Designing a nanobody against the B12-binding domain of human methionine synthase

A binder to this site on the B12-binding domain of human methionine synthase must meet two kinds of chemistry at once. A largely nonpolar helix lies beside a strand that carries both acidic and basic side chains. Covering the helix can release ordered water, but covering the polar groups nearby costs energy unless they find new partners.

Target sequence: QGTIVLATVKGDVHDIGKNIVGVVLGCNNFRVIDLGVMTPCDKILKAALDHKADIIGLSGLITPSLDEMIFVAKEMERLAIRIPLLIGGATTSKTHTAVKIAPRYSAPVIHVLDASKSVVVCSQLLDENLKDEYFE

Starting nanobody: EVQLVESGGGLVQPGGSLRLSCAASGFTFDGGAMSWVRQAPGKGLEWVATILGSGDESDYVDSVKGRFTISRDNAKKSLYLQMNSLRAEDTAVYYCARKDGNRYGKIYRGQGTLVTVSS

Modelled complex:
Amino acid sequence: QGTIVLATVKGDVHDIGKNIVGVVLGCNNFRVIDLGVMTPCDKILKAALDHKADIIGLSGLITPSLDEMIFVAKEMERLAIRIPLLIGGATTSKTHTAVKIAPRYSAPVIHVLDASKSVVVCSQLLDENLKDEYFE
Amino acid sequence: EVQLVESGGGLVQPGGSLRLSCAASGFTFDGGAMSWVRQAPGKGLEWVATILGSGDESDYVDSVKGRFTISRDNAKKSLYLQMNSLRAEDTAVYYCARKDGNRYGKIYRGQGTLVTVSS
């Protein structure tokens, strides 16, 4: 029901979590655009805009990936992009998301520890986005 | 034409074991990750386990870690899920699943195989 762009961030090749999210979402009728691994910020954002993504999901397992996720969020804020972000990967946490990423980005940033919960999170985000459009 | 056919489900008592199989055809099996997902009655799809194309990395939902083992045999184009110490909450239709490629692919899954855990 929505379009979701998934990517493992620049400098990271670990994609088992991204694959899990992609399978679960695809089985639940989301349109999933999987950009693969080592995806630089500009490619992520271009794909999201080109495909009119409703949600962007970022994954990574290494410490530099945490910094890249922050960079992506800062670039989205700078460019006035307001697409919700999902943050995943074994090295991420609700604390990292709340302290490091969410303050740099004015749209929703949700940490997804359990990839099987991604359907509920994405469905809720899409519903909230539609409500916001109605009241503008 | 991509086909995924699950088998091995059945009725089992709590604490029992089952081994699920998924026969795959119509695509390059050893090039991509494969997953098991399940759907309990009246619930949405829950991811259970994923294994990478090489078989060298796998991961599981916390509720099945230590009890379930995902494996694959690339020569036989088959995916397996060994389920031990089954619990009533494991009752579900189990599906094997795969994305088609790594760009704008569709998700393929079979018709599923029913696992019922009941005393």
């Amino acid at each position: 029901q929505g379009t979701i762009v998934l990517a493992t961030v620049k400098g990271d090749v670990h994609d088992i979590g991204k694959n899990i999210v992609g399978v679960v979402l695809g089985c639940n009728n989301f349109r999933v655009i999987d950009l693969g691994v080592m995806t630089p910020c500009d490619k992520i954002l271009k794909a999201a805009l080109d495909h009119k993504a409703d949600i962007i999901g970022l994954s990574g397992l290494i410490t530099p990936s945490l910094d890249e996720m922050i960079f992506v969020a800062k670039e989205m804020e700078r460019l006035a992009i307001r697409i919700p972000l999902l943050i995943g990967g074994a090295t991420t946490s609700k604390t990292h998301t709340a302290v490091k990423i969410a303050p740099r980005y004015s749209a929703p940033v949700i940490h997804v520890l359990d990839a099987s919960k991604s359907v509920v999170v994405c469905s809720q985000l899409l519903d909230e986005n539609l409500k916001d459009e109605y009241f503008e | 034409e991509v086909q995924l056919v699950e088998s091995g489900g059945g009725l089992v008592q709590p604490g029992g074991s089952l081994r699920l199989s998924c026969a795959a055809s119509g695509f390059t099996f050893d090039g991509g990750a494969m997953s098991w997902v399940r759907q309990a009655p009246g619930k949405g799809l829950e991811w259970v386990a994923t294994i990478l194309g090489s078989g060298d990395e796998s991961d599981y939902v916390d509720s099945v870690k230590g009890r379930f083992t995902i494996s694959r045999d690339n020569a036989k184009k088959s995916l397996y899920l060994q389920m031990n110490s089954l619990r009533a909450e494991d009752t579900a239709v189990y599906y094997c699943a795969r994305k088609d490629g790594n760009r704008y692919g569709k998700i393929y899954r079979g018709q599923g195989t029913l696992v019922t855990v009941s005393s």

Residues are numbered sequentially along each chain, not by an antibody convention. All structures and changes in binding come from a computational assessment of predicted interfaces, not from measurement.

At the start, the binder's L45, W47, A33 and S35 lie along the target helix, while T50, L52 and E57 of CDR2 gather around target I16. CDR3 spans the helix and the strand.

1. The D59M mutant's predicted grip on the target is slightly looser than the starting design's. In CDR2, D59 only grazes target I16, and with methionine the complex cannot be placed reliably. So faint an original contact does not explain the loss, and D59 stays.

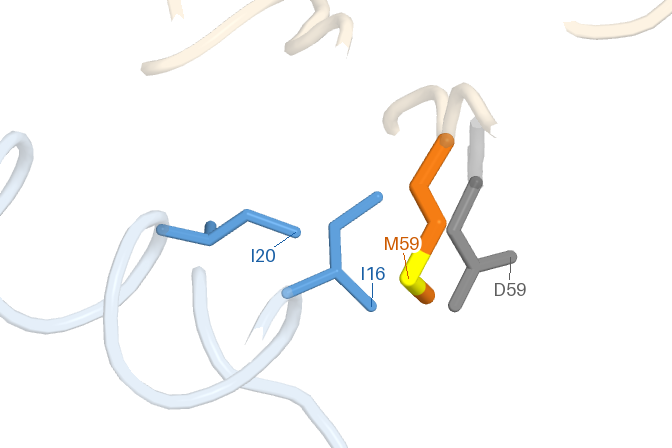
D59M beside target I16 and I20, with the old side chain gray, the new one orange and target residues blue. Throughout, dashed lines are the polar contacts of just the one model drawn; a bond that most other predictions lack is treated as absent in the text.

2. D30S+L52D leaves the nanobody an about equally good binder in the prediction. Position 30 in CDR1 has no lasting target contact in either form. In CDR2, L52 rests against target I16, which aspartate hardly reaches. Binder K99 also loses its hydrogen bond to target N19, and binder Y104 its contact with target I33. Why these losses cost so little is unclear; neither mutation is kept.

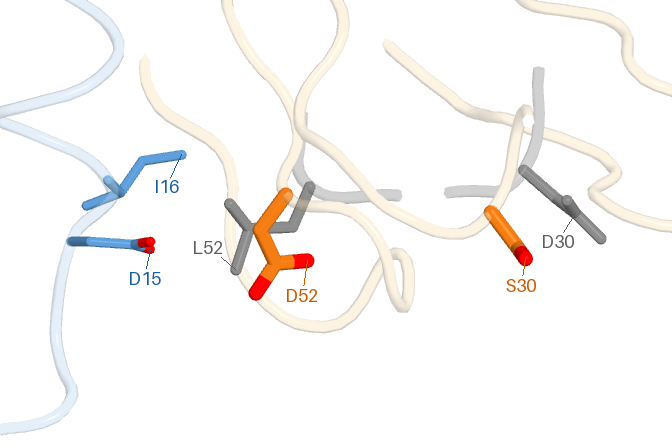
D30S+L52D, with target D15 and I16.

3. The Y104D mutant is predicted to bind slightly more strongly than the running best, and replaces it. The CDR3 tyrosine lies against target I33 and H51 and hydrogen-bonds to the histidine, whereas aspartate merely brushes target V32 and I33. The contacts do not account for the gain, but the ring appears dispensable.

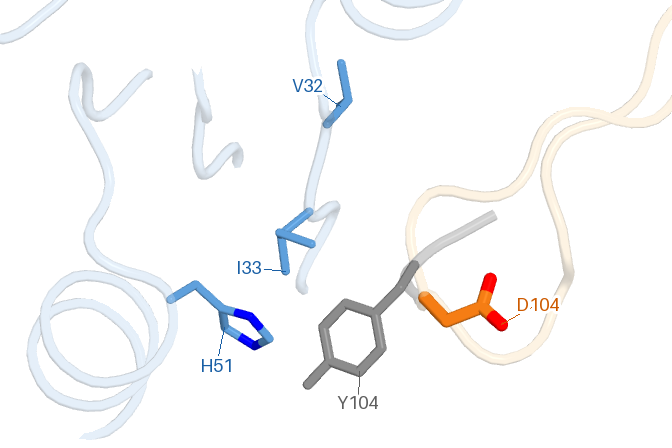
Y104D beside target V32, I33 and H51.

4. As a result of I107Q, predicted affinity increases. Glutamine preserves this CDR3 position's contact with target G26 and adds a hydrogen bond to the backbone of target V23, while binder L52 gains contact with target D15. The amide may help, as may a side chain that does not branch next to the backbone. Q107 is carried forward.

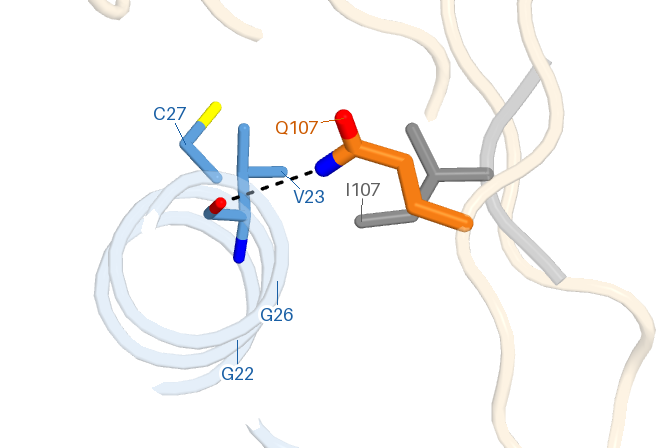
I107Q beside target G22, V23, G26 and C27.

5. With K99H, the nanobody is expected to bind far more loosely. K99 in CDR3 lies against target V32 and forms a salt bridge with target D34; the mutant has no dependable binding geometry. Histidine is shorter, stiffer and mostly uncharged, so it probably replaces neither lysine's charge nor its flexible hydrocarbon stem. The mutation is dropped.

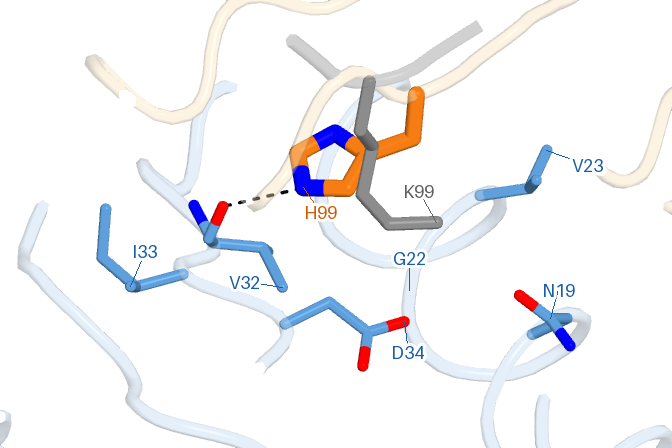
K99H among target N19, G22, V23, V32 and D34.

6. The E57L mutant's modelled grip is far looser than that of the running best. E57 in CDR2 contacts target I16, and although leucine might seem a natural partner for isoleucine, the mutant's placement becomes uncertain. Glutamate may suit a partly exposed position by keeping its charged tip in water. E57 remains.

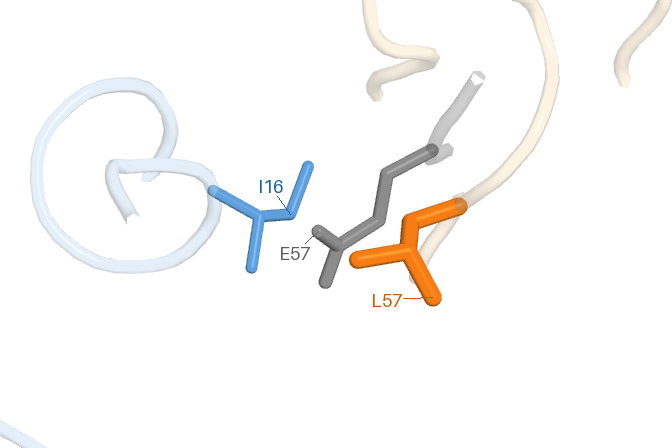
E57L beside target I16.

7. S35I leaves the nanobody a much weaker predicted binder. The small CDR1 serine sits against target V23, and no convincing complex emerges with isoleucine. The larger, branched side chain plausibly crowds the helix, and S35 is retained.

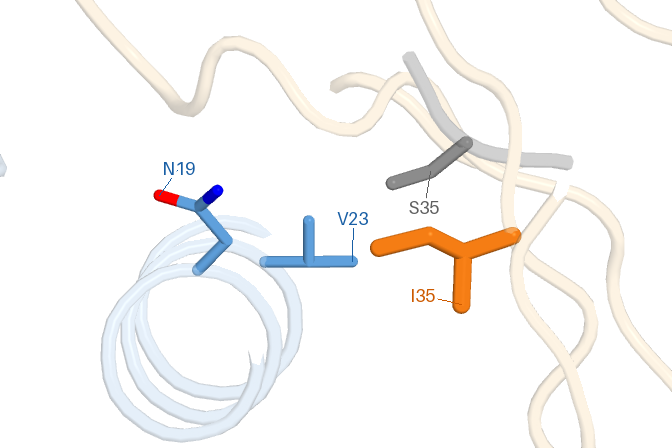
S35I beside target N19 and V23.

8. The L52V mutant is computed to bind less strongly than the running best. Valine keeps leucine's contact with target I16 but not with D15, and binder S35, V37 and T50 lose their contacts with target V23, C27 and I16, respectively. New interactions along the strand, including a salt bridge from binder D104 to target R31, apparently fail to offset poorer seating on the helix. L52 stays.

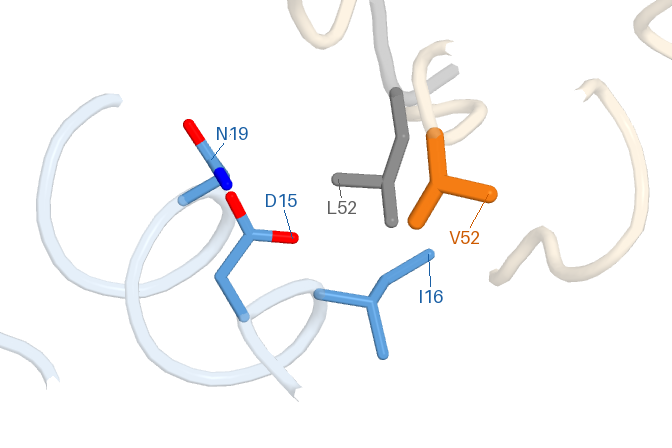
L52V beside target D15, I16 and N19.

9. As a result of T50I, modelled affinity increases. This CDR2 threonine touches target I16 and I20, and isoleucine reaches N19 as well, while binder L52 shifts from target D15 to N19. Exchanging a hydroxyl for more hydrocarbon probably fills the space against the helix better. I50 joins the running best.

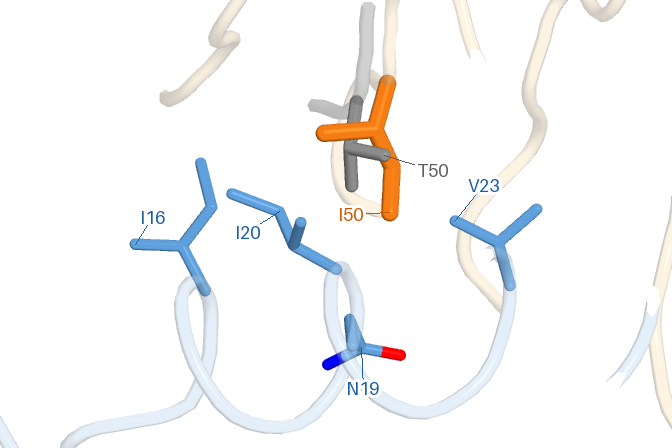
T50I among target I16, N19, I20 and V23.

10. With N102D, the nanobody is predicted to bind much like the running best. N102 in CDR3 has no persistent partner here, and aspartate only skims target I33, D34, L35 and H51. Binder I50 loses contact with target I16, and binder K99 with target V32, to little net effect. The mutation is not adopted.

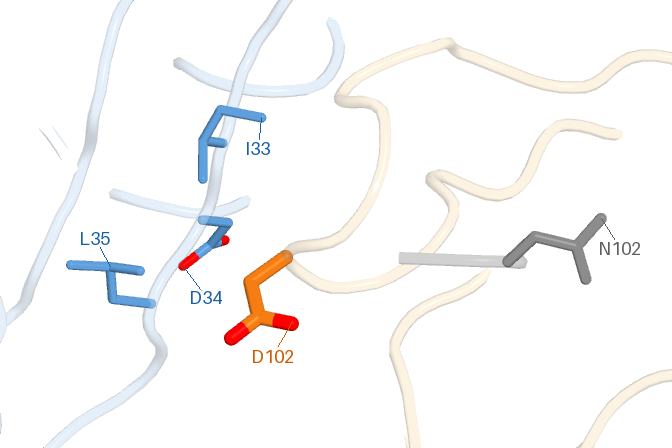
N102D near target I33, D34 and L35, with the old binder laid onto the new pose.

11. The L52N mutant's predicted grip is far looser than before. Leucine covers target I16 and N19, whereas asparagine yields no well-defined complex. Lost nonpolar contact may contribute, but aspartate is tolerated in mutant 2, so the cost seems to depend on the surrounding residues. The running best is unchanged.

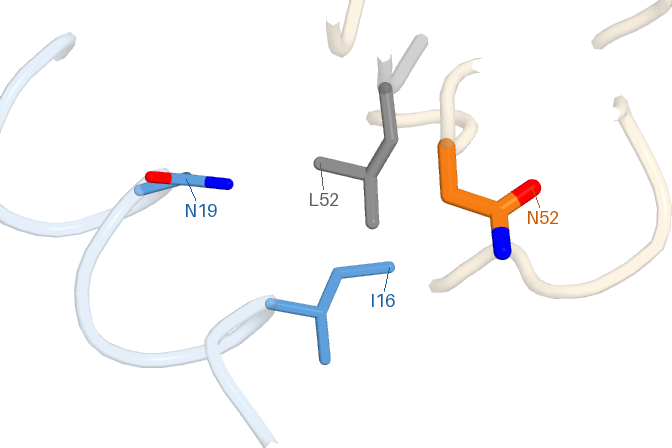
L52N beside target I16 and N19.

12. The reversion Q107I leaves the nanobody a far weaker binder in the model. Isoleucine still meets target G26 but gives up target C27 and the hydrogen bond to the V23 backbone. Elsewhere, binder W47 exchanges target V23 for S116, and binder D62 approaches the like-charged target D114, suggesting that the whole nanobody shifts. Q107 is kept, in agreement with mutant 4.

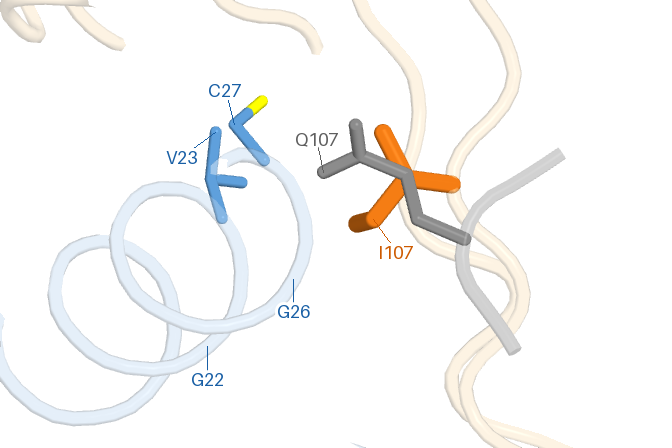
Q107I beside target G22, V23, G26 and C27.

13. The L52N+K99L mutant is expected to bind slightly more strongly than the running best, and both mutations are carried forward. N52 trades leucine's contacts for a glancing one with target D15, and binder E57 comes near that same acidic residue. L99 forfeits the salt bridge to target D34 but lies against target G22 and V32. Since L52N alone is strongly unfavorable in this background, K99L appears to compensate, perhaps by burying hydrocarbon between helix and strand.

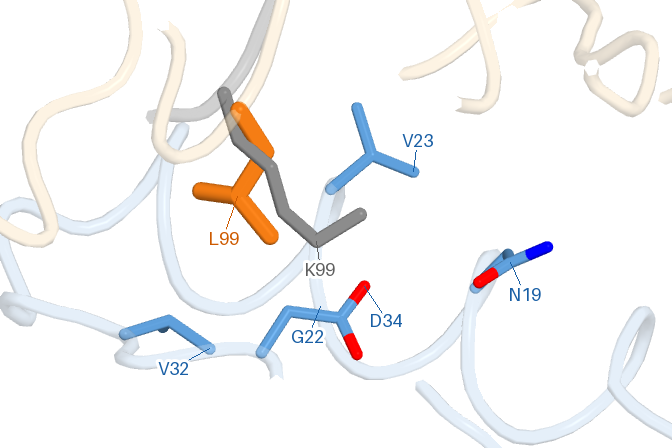
K99L among target N19, G22, V23, V32 and D34.

14. As a result of D100W+G105E+Q107Y, predicted affinity decreases sharply. In the running best, these CDR3 residues hydrogen-bond to the target backbone at D34, V32 and V23, respectively, with G105 using its own main chain. The mutant cannot be positioned with confidence. Added bulk may disrupt the loop's close approach, though no single mutation can be blamed, and all are discarded.

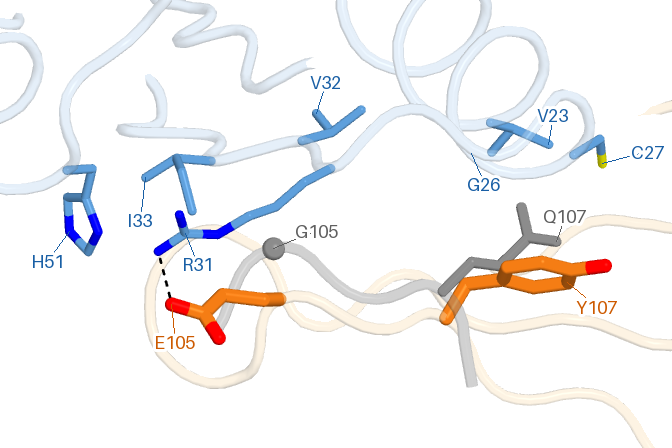
G105E+Q107Y near target V23, G26, C27, R31 and V32.

15. With the reversion I50T, the nanobody is modelled to bind more loosely. Isoleucine here contacts target N19, I20 and V23, while threonine contacts I16 and I20. The effect seems to spread to CDR3, where binder D104 and G105 lose backbone hydrogen bonds to target R31 and V32. I50 stays.

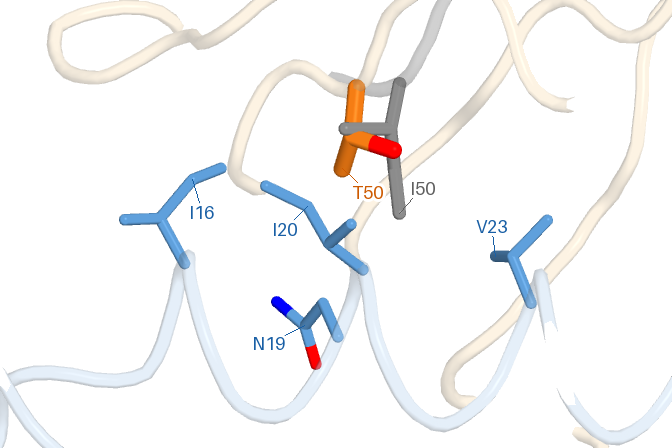
I50T among target I16, N19, I20 and V23.

16. The G32Y+D100S+Q107L mutant's computed grip is tighter than before, and it becomes the running best. Position 32 in CDR1 makes no consistent contact either way. S100 loses aspartate's hydrogen bond to the backbone of target D34, but the main chain of binder G101 now pairs there. L107 keeps target G26 and C27 without glutamine's hydrogen bond, and binder L99 gains target V23 and D34. CDR3 may be better seated overall, although the credit cannot be divided among the mutations.

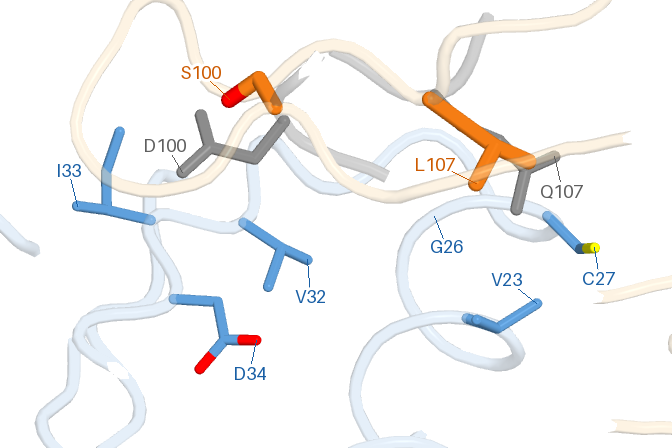
D100S+Q107L near target V23, G26, C27, V32 and D34.

17. N102I leaves the nanobody, by prediction, about as good a binder as before. In this background N102 lies against target I33 and L35 and hydrogen-bonds to target H51, whereas isoleucine keeps only L35. The hydrogen bond may be worth little more than those asparagine would make with water. N102 is retained.

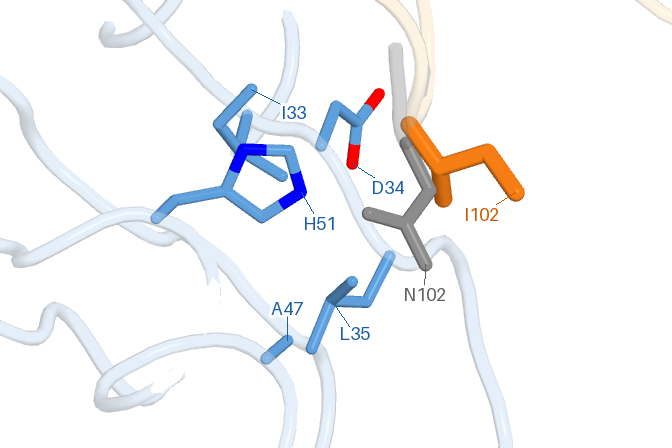
N102I near target I33, L35, A47 and H51.

18. The I50T mutant of this running best is predicted to bind about as strongly as its parent. Threonine keeps target I16 and I20 but loses N19, while binder L107 gains target V23. The contrast with mutant 15 suggests that the intervening mutations reduce the reliance on isoleucine. The reversion is not adopted.

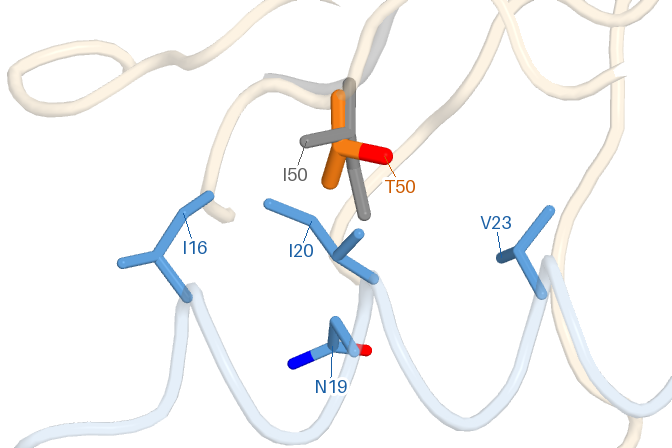
I50T beside target I16, N19, I20 and V23.

The best design overall is mutant 16, which carries G32Y+T50I+L52N+K99L+D100S+Y104D+I107L relative to the start. It is predicted to bind far more strongly than the starting nanobody, through a confidently modelled interface.

Final sequence: EVQLVESGGGLVQPGGSLRLSCAASGFTFDGYAMSWVRQAPGKGLEWVAIINGSGDESDYVDSVKGRFTISRDNAKKSLYLQMNSLRAEDTAVYYCARLSGNRDGKLYRGQGTLVTVSS

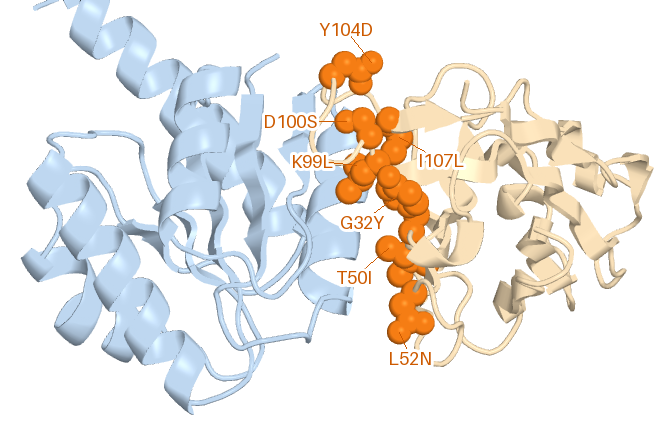
The whole final complex, with the target pale blue, the binder pale orange and side chains that differ from the start as orange spheres.

The predictions favor a binder that covers the helix with nonpolar side chains and meets the strand through backbone hydrogen bonds. Binder V37, L45, W47 and I50 cover the helix from target C27 to I16, with isoleucine at 50 matching or outperforming threonine according to context. Leucine suits binder position 99, between helix and strand, where a salt bridge proves unnecessary. At 107, against target G26 and C27, glutamine is preferred to isoleucine, and leucine serves well alongside G32Y+D100S. Binder G101, D104 and G105 make the backbone hydrogen bonds with target D34, R31 and V32, while position 102 tolerates varied side chains.

The predictions also favor keeping a small serine at binder position 35, glutamate at 57 and, more mildly, aspartate at 59. They disfavor histidine at 99, simultaneous enlargement of positions 100, 105 and 107, and valine or asparagine at 52 while lysine occupies 99.